Mutations in a minibinder against 6-carboxy-5,6,7,8-tetrahydropterin synthase

The target was bacterial 6-carboxy-5,6,7,8-tetrahydropterin synthase.

Target sequence: MYELTVRSHFDAAHFLKNYQGKCAHIHGHTWQVEVKIRGNNLDETGMLVDFSLVKKNLRAIAGQLDHSLLNDLAFFKDINPTAENISKIIFYKMEESLKEYPVSVNSVTVWESPGAAATFIKDEEEGGE

Starting binder sequence: DEIEEYKRQARRYYKKAVKKIRKLGKKNGLSKKEEEERINRLKLVKEGLIKSADDIERGDRPPNARLIILIGLKYLKKAINQ

Folding the sequences together gives this model.
């Protein structure tokens, strides 16, 4: 099994609703994003999937978040734009963008700062895994 | 001075938005709880953008400080027109 890693970033502001701390105020980050893609089958050129395709798809998804107040985006209508929720949203968008390829998205990691990240990993449904 | 102007706009927009929210509450358009929640959100946006402005004036260059100021001003101004 092979695993590819691709990274991107976006700049966005957010605040947390129903919160009594510093994060209740509007503030911003340069959010770092890391996507891990898995598969077993290489193509004729020896690639699992083209890095350029994965990067392009990730940049397009990050571009929907970039230069925005995350709280105004439809994705966050009823949930706080936390690193946890951002990672889950990016995961499913990447999964949809790669659905025609014989690969799977293993994880998405979102860094709020160099010292703090959240990773979304989809639950496995096979027995004993 | 550009930064001081942003802070003055933020305070002005906040005051106008609060007045509008209070008028909606008087006309029974909002519950008291909804009124205070909206006002508190506007206060936190105003305070956060002013903090970013102060950081720039202190010579700090936090990433996105100007983006936060402009997003915050847009948020406060939008609340006046709702």
């Amino acid at each position: 099994m092979y695993e590819l890693t691709v990274r991107s970033h976006f700049d966005a502001a957010h605040f947390l609703k129903n919160y009594q701390g510093k994060c209740a105020h509007i503030h911003g980050h340069t959010w770092q994003v890391e996507v891990k893609i898995r598969g077993n089958n290489l193509d004729e050129t020896g690639m699992l999937v083209d890095f350029s395709l994965v990067k392009k798809n990730l940049r397009a998804i990050a571009g929907q978040l970039d230069h925005s107040l995350l709280n105004d985006l439809a994705f966050f209508k009823d949930i706080n734009p936390t690193a946890e929720n951002i990672s889950k949203i990016i995961f499913y968008k990447m999964e949809e963008s790669l659905k025609e390829y014989p690969v799977s998205v293993n994880s998405v990691t979102v860094w709020e700062s160099p010292g703090a990240a959240a990773t979304f990993i989809k639950d496995e449904e096979e027995g004993g895994e | 001075d550009e930064i001081e102007e942003y802070k003055r706009q933020a305070r002005r927009y906040y005051k106008k938005a609060v007045k509008k929210i209070r008028k909606l509450g008087k006309k029974n358009g909002l519950s008291k709880k909804e009124e205070e929640e909206r006002i508190n959100r506007l206060k936190l946006v105003k305070e956060g953008l002013i903090k970013s402005a102060d950081d720039i004036e202190r010579g700090d260059r936090p990433p996105n400080a100007r983006l936060i100021i402009l997003i915050g001003l847009k948020y406060l101004k939008k609340a006046i027109n709702q």

All structures and binding outcomes described here were computed rather than measured.

In our computational screen, L44E was predicted to weaken binding. Leu44, in the binder's second helix, had rested against target Ala24 and His25, whereas the glutamate variant could not be placed reliably. A charge probably suited this spot less than a hydrocarbon did. The starting sequence remained the working design.

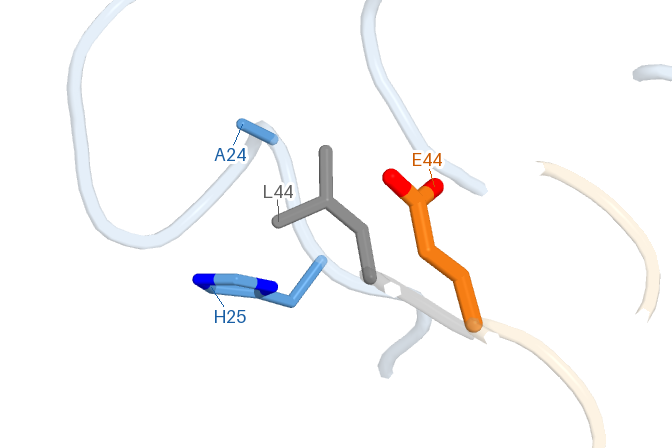
L44E, with the old side chain in gray, the new one in orange and target Ala24 and His25 in blue. Only one of the repeated predictions is pictured each time, with dashes for its possible hydrogen bonds; a bond that most other predictions lack is treated as absent in the text.

L49Y, in the same helix, gave what was predicted to be a far worse binder. Leu49 had only grazed target Ile26, and the variant had no dependable bound structure. The larger ring may not have fitted, but the contacts did not establish a cause. Leucine stayed.

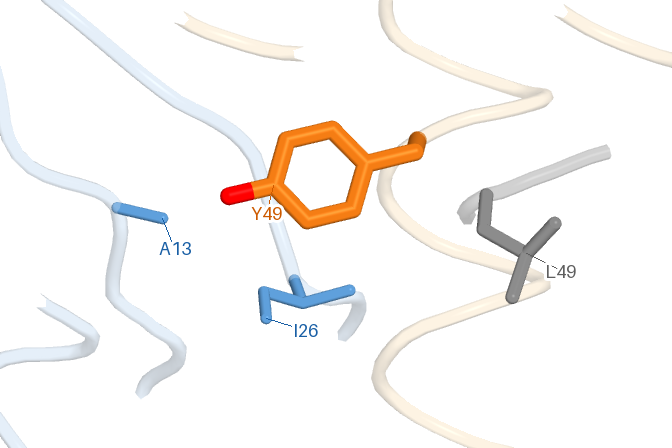
L49Y with target Ala13 and Ile26.

N64A, when placed in the working design, left predicted binding about where it was. Asn64, in the third helix, had touched target Asp11 and hydrogen-bonded to Thr30 and the His29 backbone. Alanine kept none of this, suggesting that those bonds barely repaid the cost of removing water from the polar groups. It was not retained.

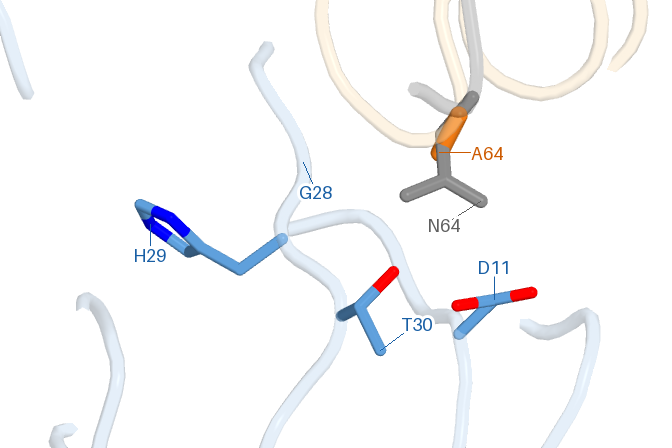
N64A with target Asp11, Gly28, His29 and Thr30.

With N64M included, the binder was expected to outbind the working design. Methionine gave up the hydrogen bonds and lay against target Asp11, Ala12, Gly28 and His29, while binder Ile68 lost touch with target Ile26. The long, flexible side chain plausibly covered surface that alanine could not reach. N64M was kept.

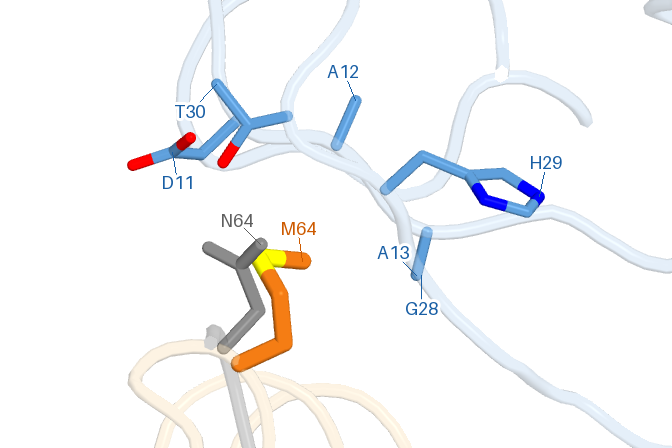
N64M with target Asp11, Ala12, Gly28 and His29.

The predicted effect of R41D on binding was positive. In the second helix, Arg41 had contacted target Phe15 and hydrogen-bonded to the Ala24 backbone. Aspartate still met Phe15 and formed a salt bridge with target Lys17, so complementary charge likely helped. Binder Leu44 and Val45 also reached Phe15, and Leu44 gained a backbone-to-backbone hydrogen bond with target Ile26, although binder Leu67 left target Asp11. R41D was carried forward.

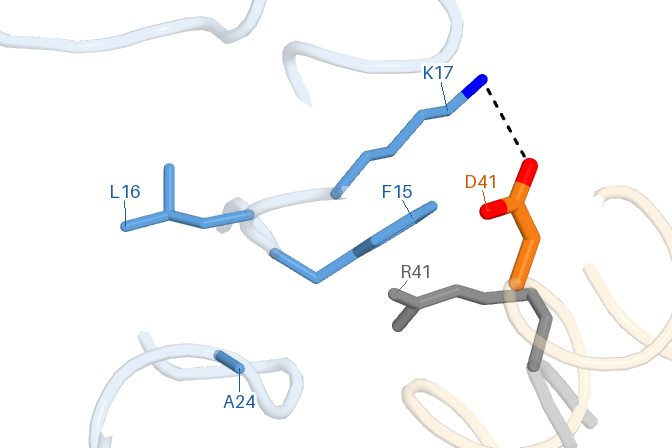
R41D with target Phe15, Lys17 and Ala24.

Once I71L was introduced, the binder was predicted to hold the target far more tightly. Both side chains met target Ser68 and Leu69 from the third helix, so the contacts did not explain the gain. Isoleucine branches at its beta carbon, next to the backbone, and leucine may have sat more comfortably in the helix. I71L joined the working design.

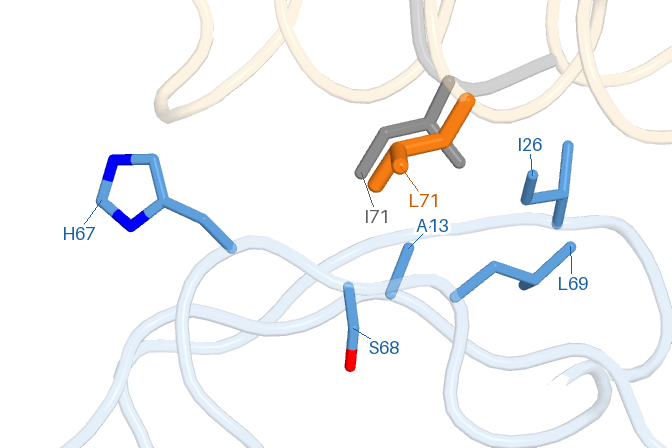
I71L with target His67, Ser68 and Leu69.

In the screen, E35I was predicted to leave binding essentially unchanged. Neither residue at this second-helix position made lasting contact with the target, and the mutation was set aside.

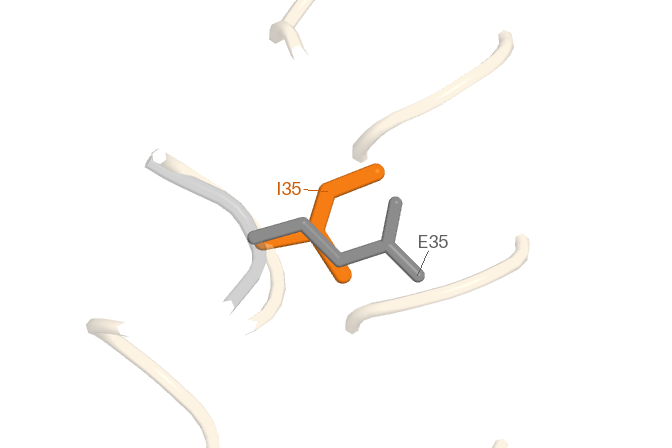
E35I, with no target residue near enough to draw.

The combination of D41N, E47A, M64I and Y75F was modelled as a worse binder. Asn41 stayed against target Phe15 and Lys17 but lost the salt bridge, and Ala47, also in the second helix, touched target His25 without the former hydrogen bond. In the third helix, Ile64 lacked methionine's contact with target Ala12, while Phe75 met target Phe15 and Leu69 as tyrosine had. The lost polar interactions may have mattered, but no single mutation could be blamed. All were discarded.

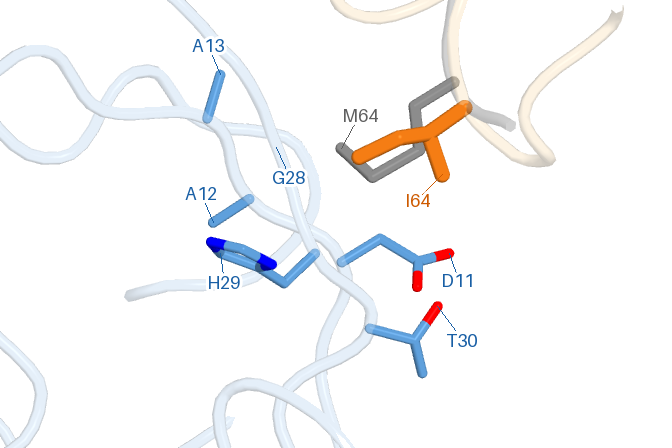
M64I with target Asp11, Ala12, Gly28 and His29.

L44F, when placed in the working design, shifted predicted binding unfavorably. Phenylalanine preserved the contacts with target Phe15, Ala24 and His25 and the backbone bond to Ile26, leaving no obvious explanation. Perhaps the rigid ring fitted less well than leucine, which was retained.

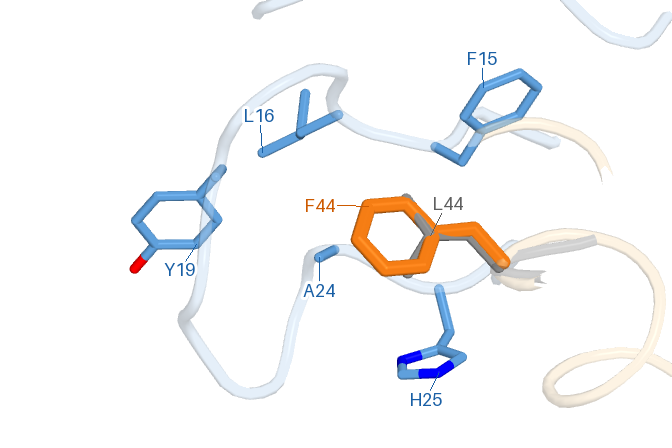
L44F with target Phe15, Ala24 and His25.

With D41R, L44E, L67M and L70F included, the binder was expected to fall far short of the working design. Arg41 replaced the salt bridge with a like charge beside target Lys17. Glu44 hydrogen-bonded to target His25 but lost Phe15. In the third helix, Met67 added target Asp11 and Ala12 to the existing His67 contact, while position 70 still had no stable partner. Binder Glu47 lost its hydrogen bond to His25, and binder Met64 lost Ala12. The charge changes were plausible culprits, though this variant did not separate them from the rest. None was kept.

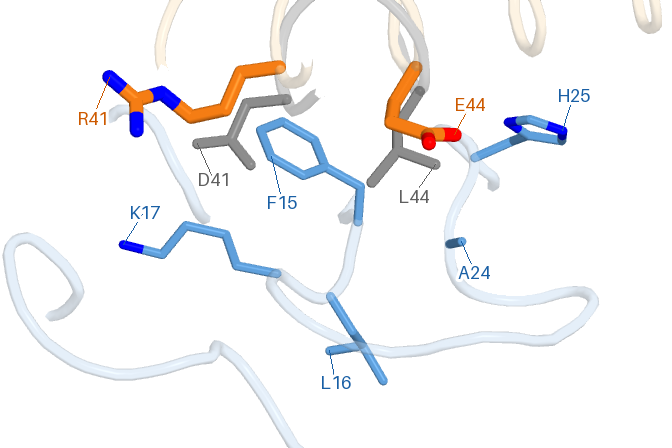
L44E and D41R with target Phe15, Lys17, Ala24 and His25.

The joint effect of E37H, D41I, V45L and I68Y on predicted binding was strongly negative. In the second helix, His37 hydrogen-bonded to target Asn18, which glutamate had only brushed, and Leu45 reached target Ile26 as well as Phe15. Ile41, however, lost both Phe15 and the salt bridge. In the third helix, Tyr68 traded target Ile26 and His27 for Ala12 and Ala13, bonding to the Ala12 backbone.

Binder Leu49, Met64 and Tyr75 gained contacts too, but Leu44 lost target Phe15 and its backbone bond, and binder Glu47 lost its bond to target His25. The additions apparently could not offset the disruption, and the set was dropped.

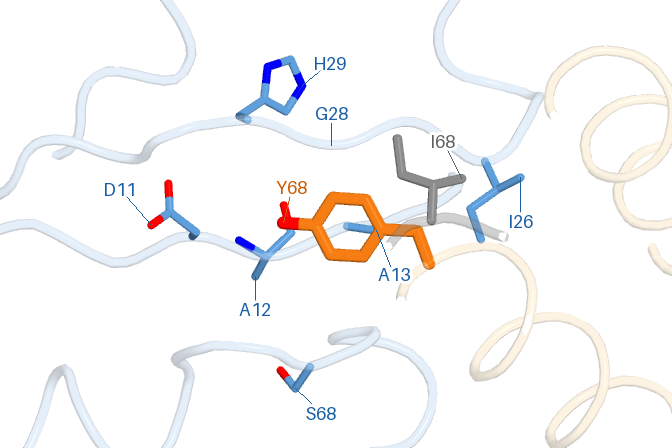
I68Y with target Ala12, Ala13, Ile26 and Gly28.

Once K16L was introduced, the binder was predicted to bind much as before. This first-helix position had no persistent contact with the target as either residue, and lysine stayed.

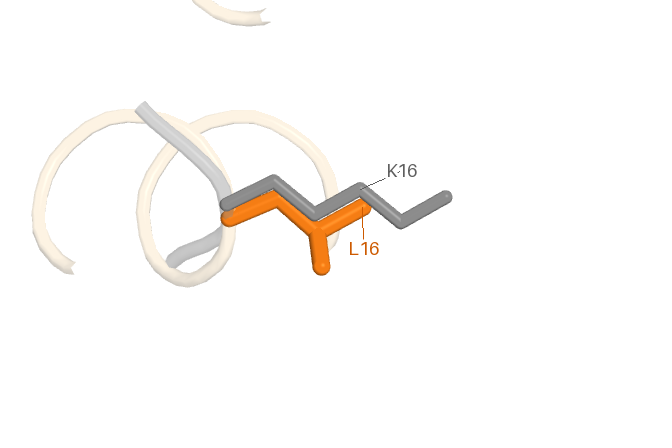
K16L, with no target residue close enough to appear.

Screened again, now in the updated working design, L44E was predicted to weaken binding greatly. Glutamate kept target Ala24, His25 and the backbone bond to Ile26, and even added a hydrogen bond to His25, but it lost Phe15. The new bond probably could not compensate for giving up nonpolar packing and partly burying a charge. Leu44 remained.

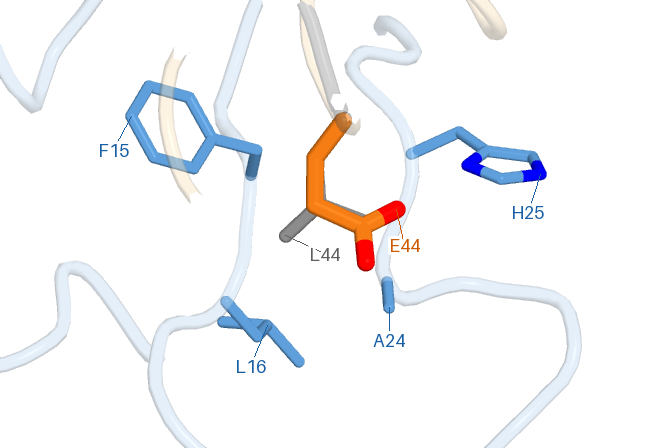
L44E with target Phe15, Leu16, Ala24 and His25.

L71Q was computed to be a roughly neutral change. Glutamine met target Ser68 and Leu69 just as leucine had, while contact with target Ala12 passed from binder Met64 to Leu67. Glutamine is polar but, like leucine, has no beta branch, which suggested that shape mattered more here than hydrophobicity. The working design kept Leu71.

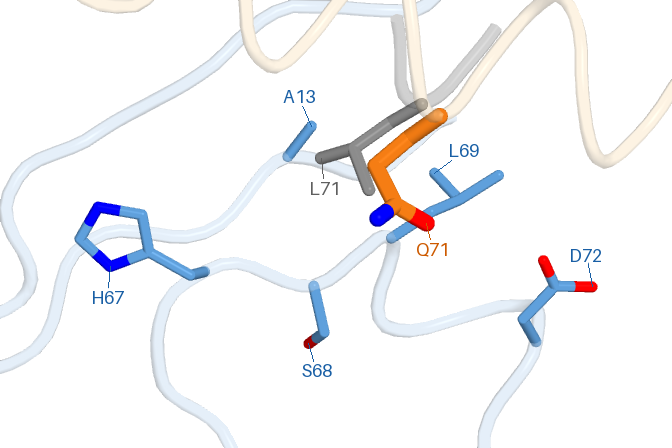
L71Q with target Ser68, Leu69 and Asp72.

V45T, when placed in the working design, moved predicted binding in an unfavorable direction. Valine had sat against target Phe15, whereas threonine only skimmed Phe15 and Ile26. The two are similar in size, so exchanging a methyl for a hydroxyl probably spoiled a nonpolar contact. Valine stayed.

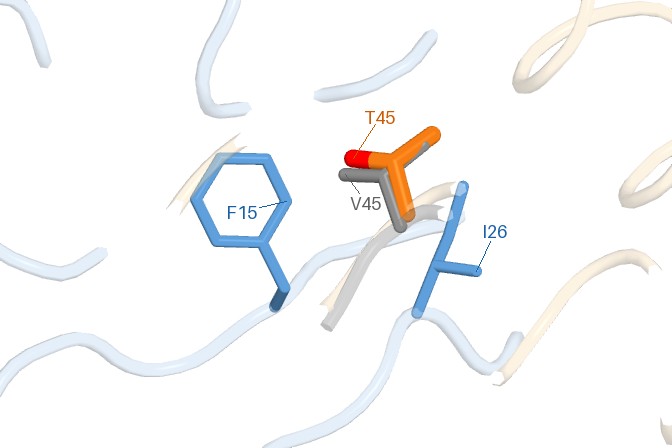
V45T with target Phe15 and Ile26.

With K51E, P63A, I68V and K78R included, the binder was expected to outbind the working design. In the second helix, Glu51 touched and hydrogen-bonded to target His25, where lysine had made no lasting contact, and binder Glu47 gave up its own bond to that histidine. In the third helix, Ala63, like proline, did not engage the target, Val68 kept target Ile26 and His27 but lost Gly28, and Arg78 preserved the salt bridge with target Asp72.

Elsewhere, binder Arg61 bonded from a loop to the target's Gly28 backbone, binder Val45 and Leu67 reached target Ile26 and Asp11 respectively, and binder Met64 lost target Ala12. The gain could not be assigned to any one mutation, and all four were kept.

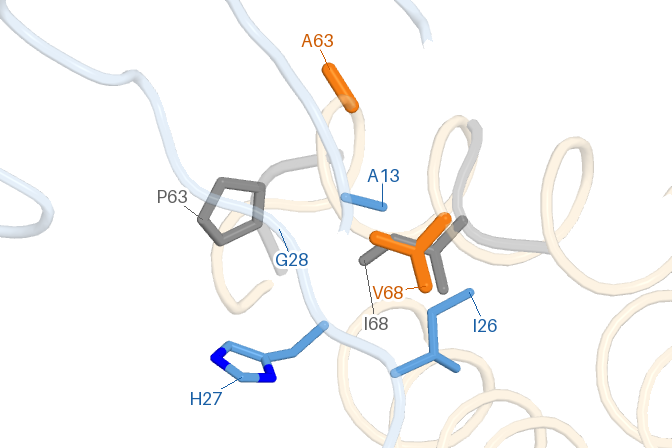
I68V and P63A with target Ile26, His27 and Gly28.

That variant was the best overall and was predicted to bind far better than the start, with a confidently modelled interface. It carried R41D, K51E, P63A, N64M, I68V, I71L and K78R.

Final binder sequence: DEIEEYKRQARRYYKKAVKKIRKLGKKNGLSKKEEEERINDLKLVKEGLIESADDIERGDRPAMARLVILLGLKYLKRAINQ

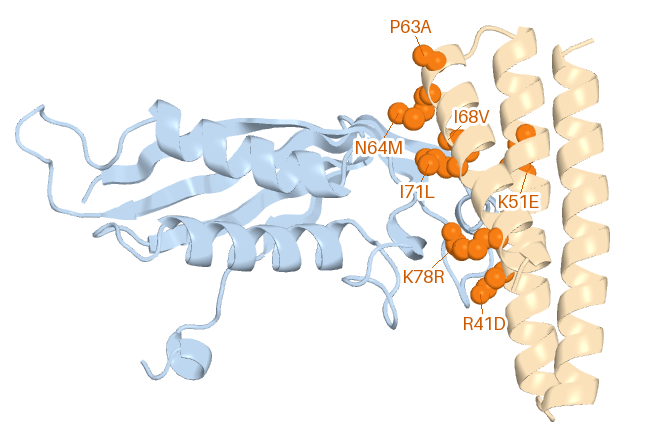
The final complex, with the target in pale blue, the binder in pale orange and side chains that differ from the start as orange spheres.

The predictions favored an interface carried by the binder's second and third helices. On the second, they favored aspartate at 41 opposite target Lys17, leucine at 44 against target Phe15, Ala24 and His25, and valine at 45 against target Phe15 and Ile26. On the third, they favored methionine at 64 along target Asp11, Gly28 and His29, and a side chain without a beta branch, leucine or glutamine, at 71 beside target Ser68 and Leu69.

The best design also offered a glutamate to target His25, Leu67 to target His67, Val68 to target Ile26 and His27, Tyr75 to target Phe15 and Leu69, and a positive residue at 78 to target Asp72, though none of these was tested alone. The predictions argued against glutamate or phenylalanine at 44, threonine at 45, tyrosine at 49, and a return to arginine at 41 or isoleucine at 71. They also disfavored trading nonpolar packing on target Phe15 for an extra hydrogen bond.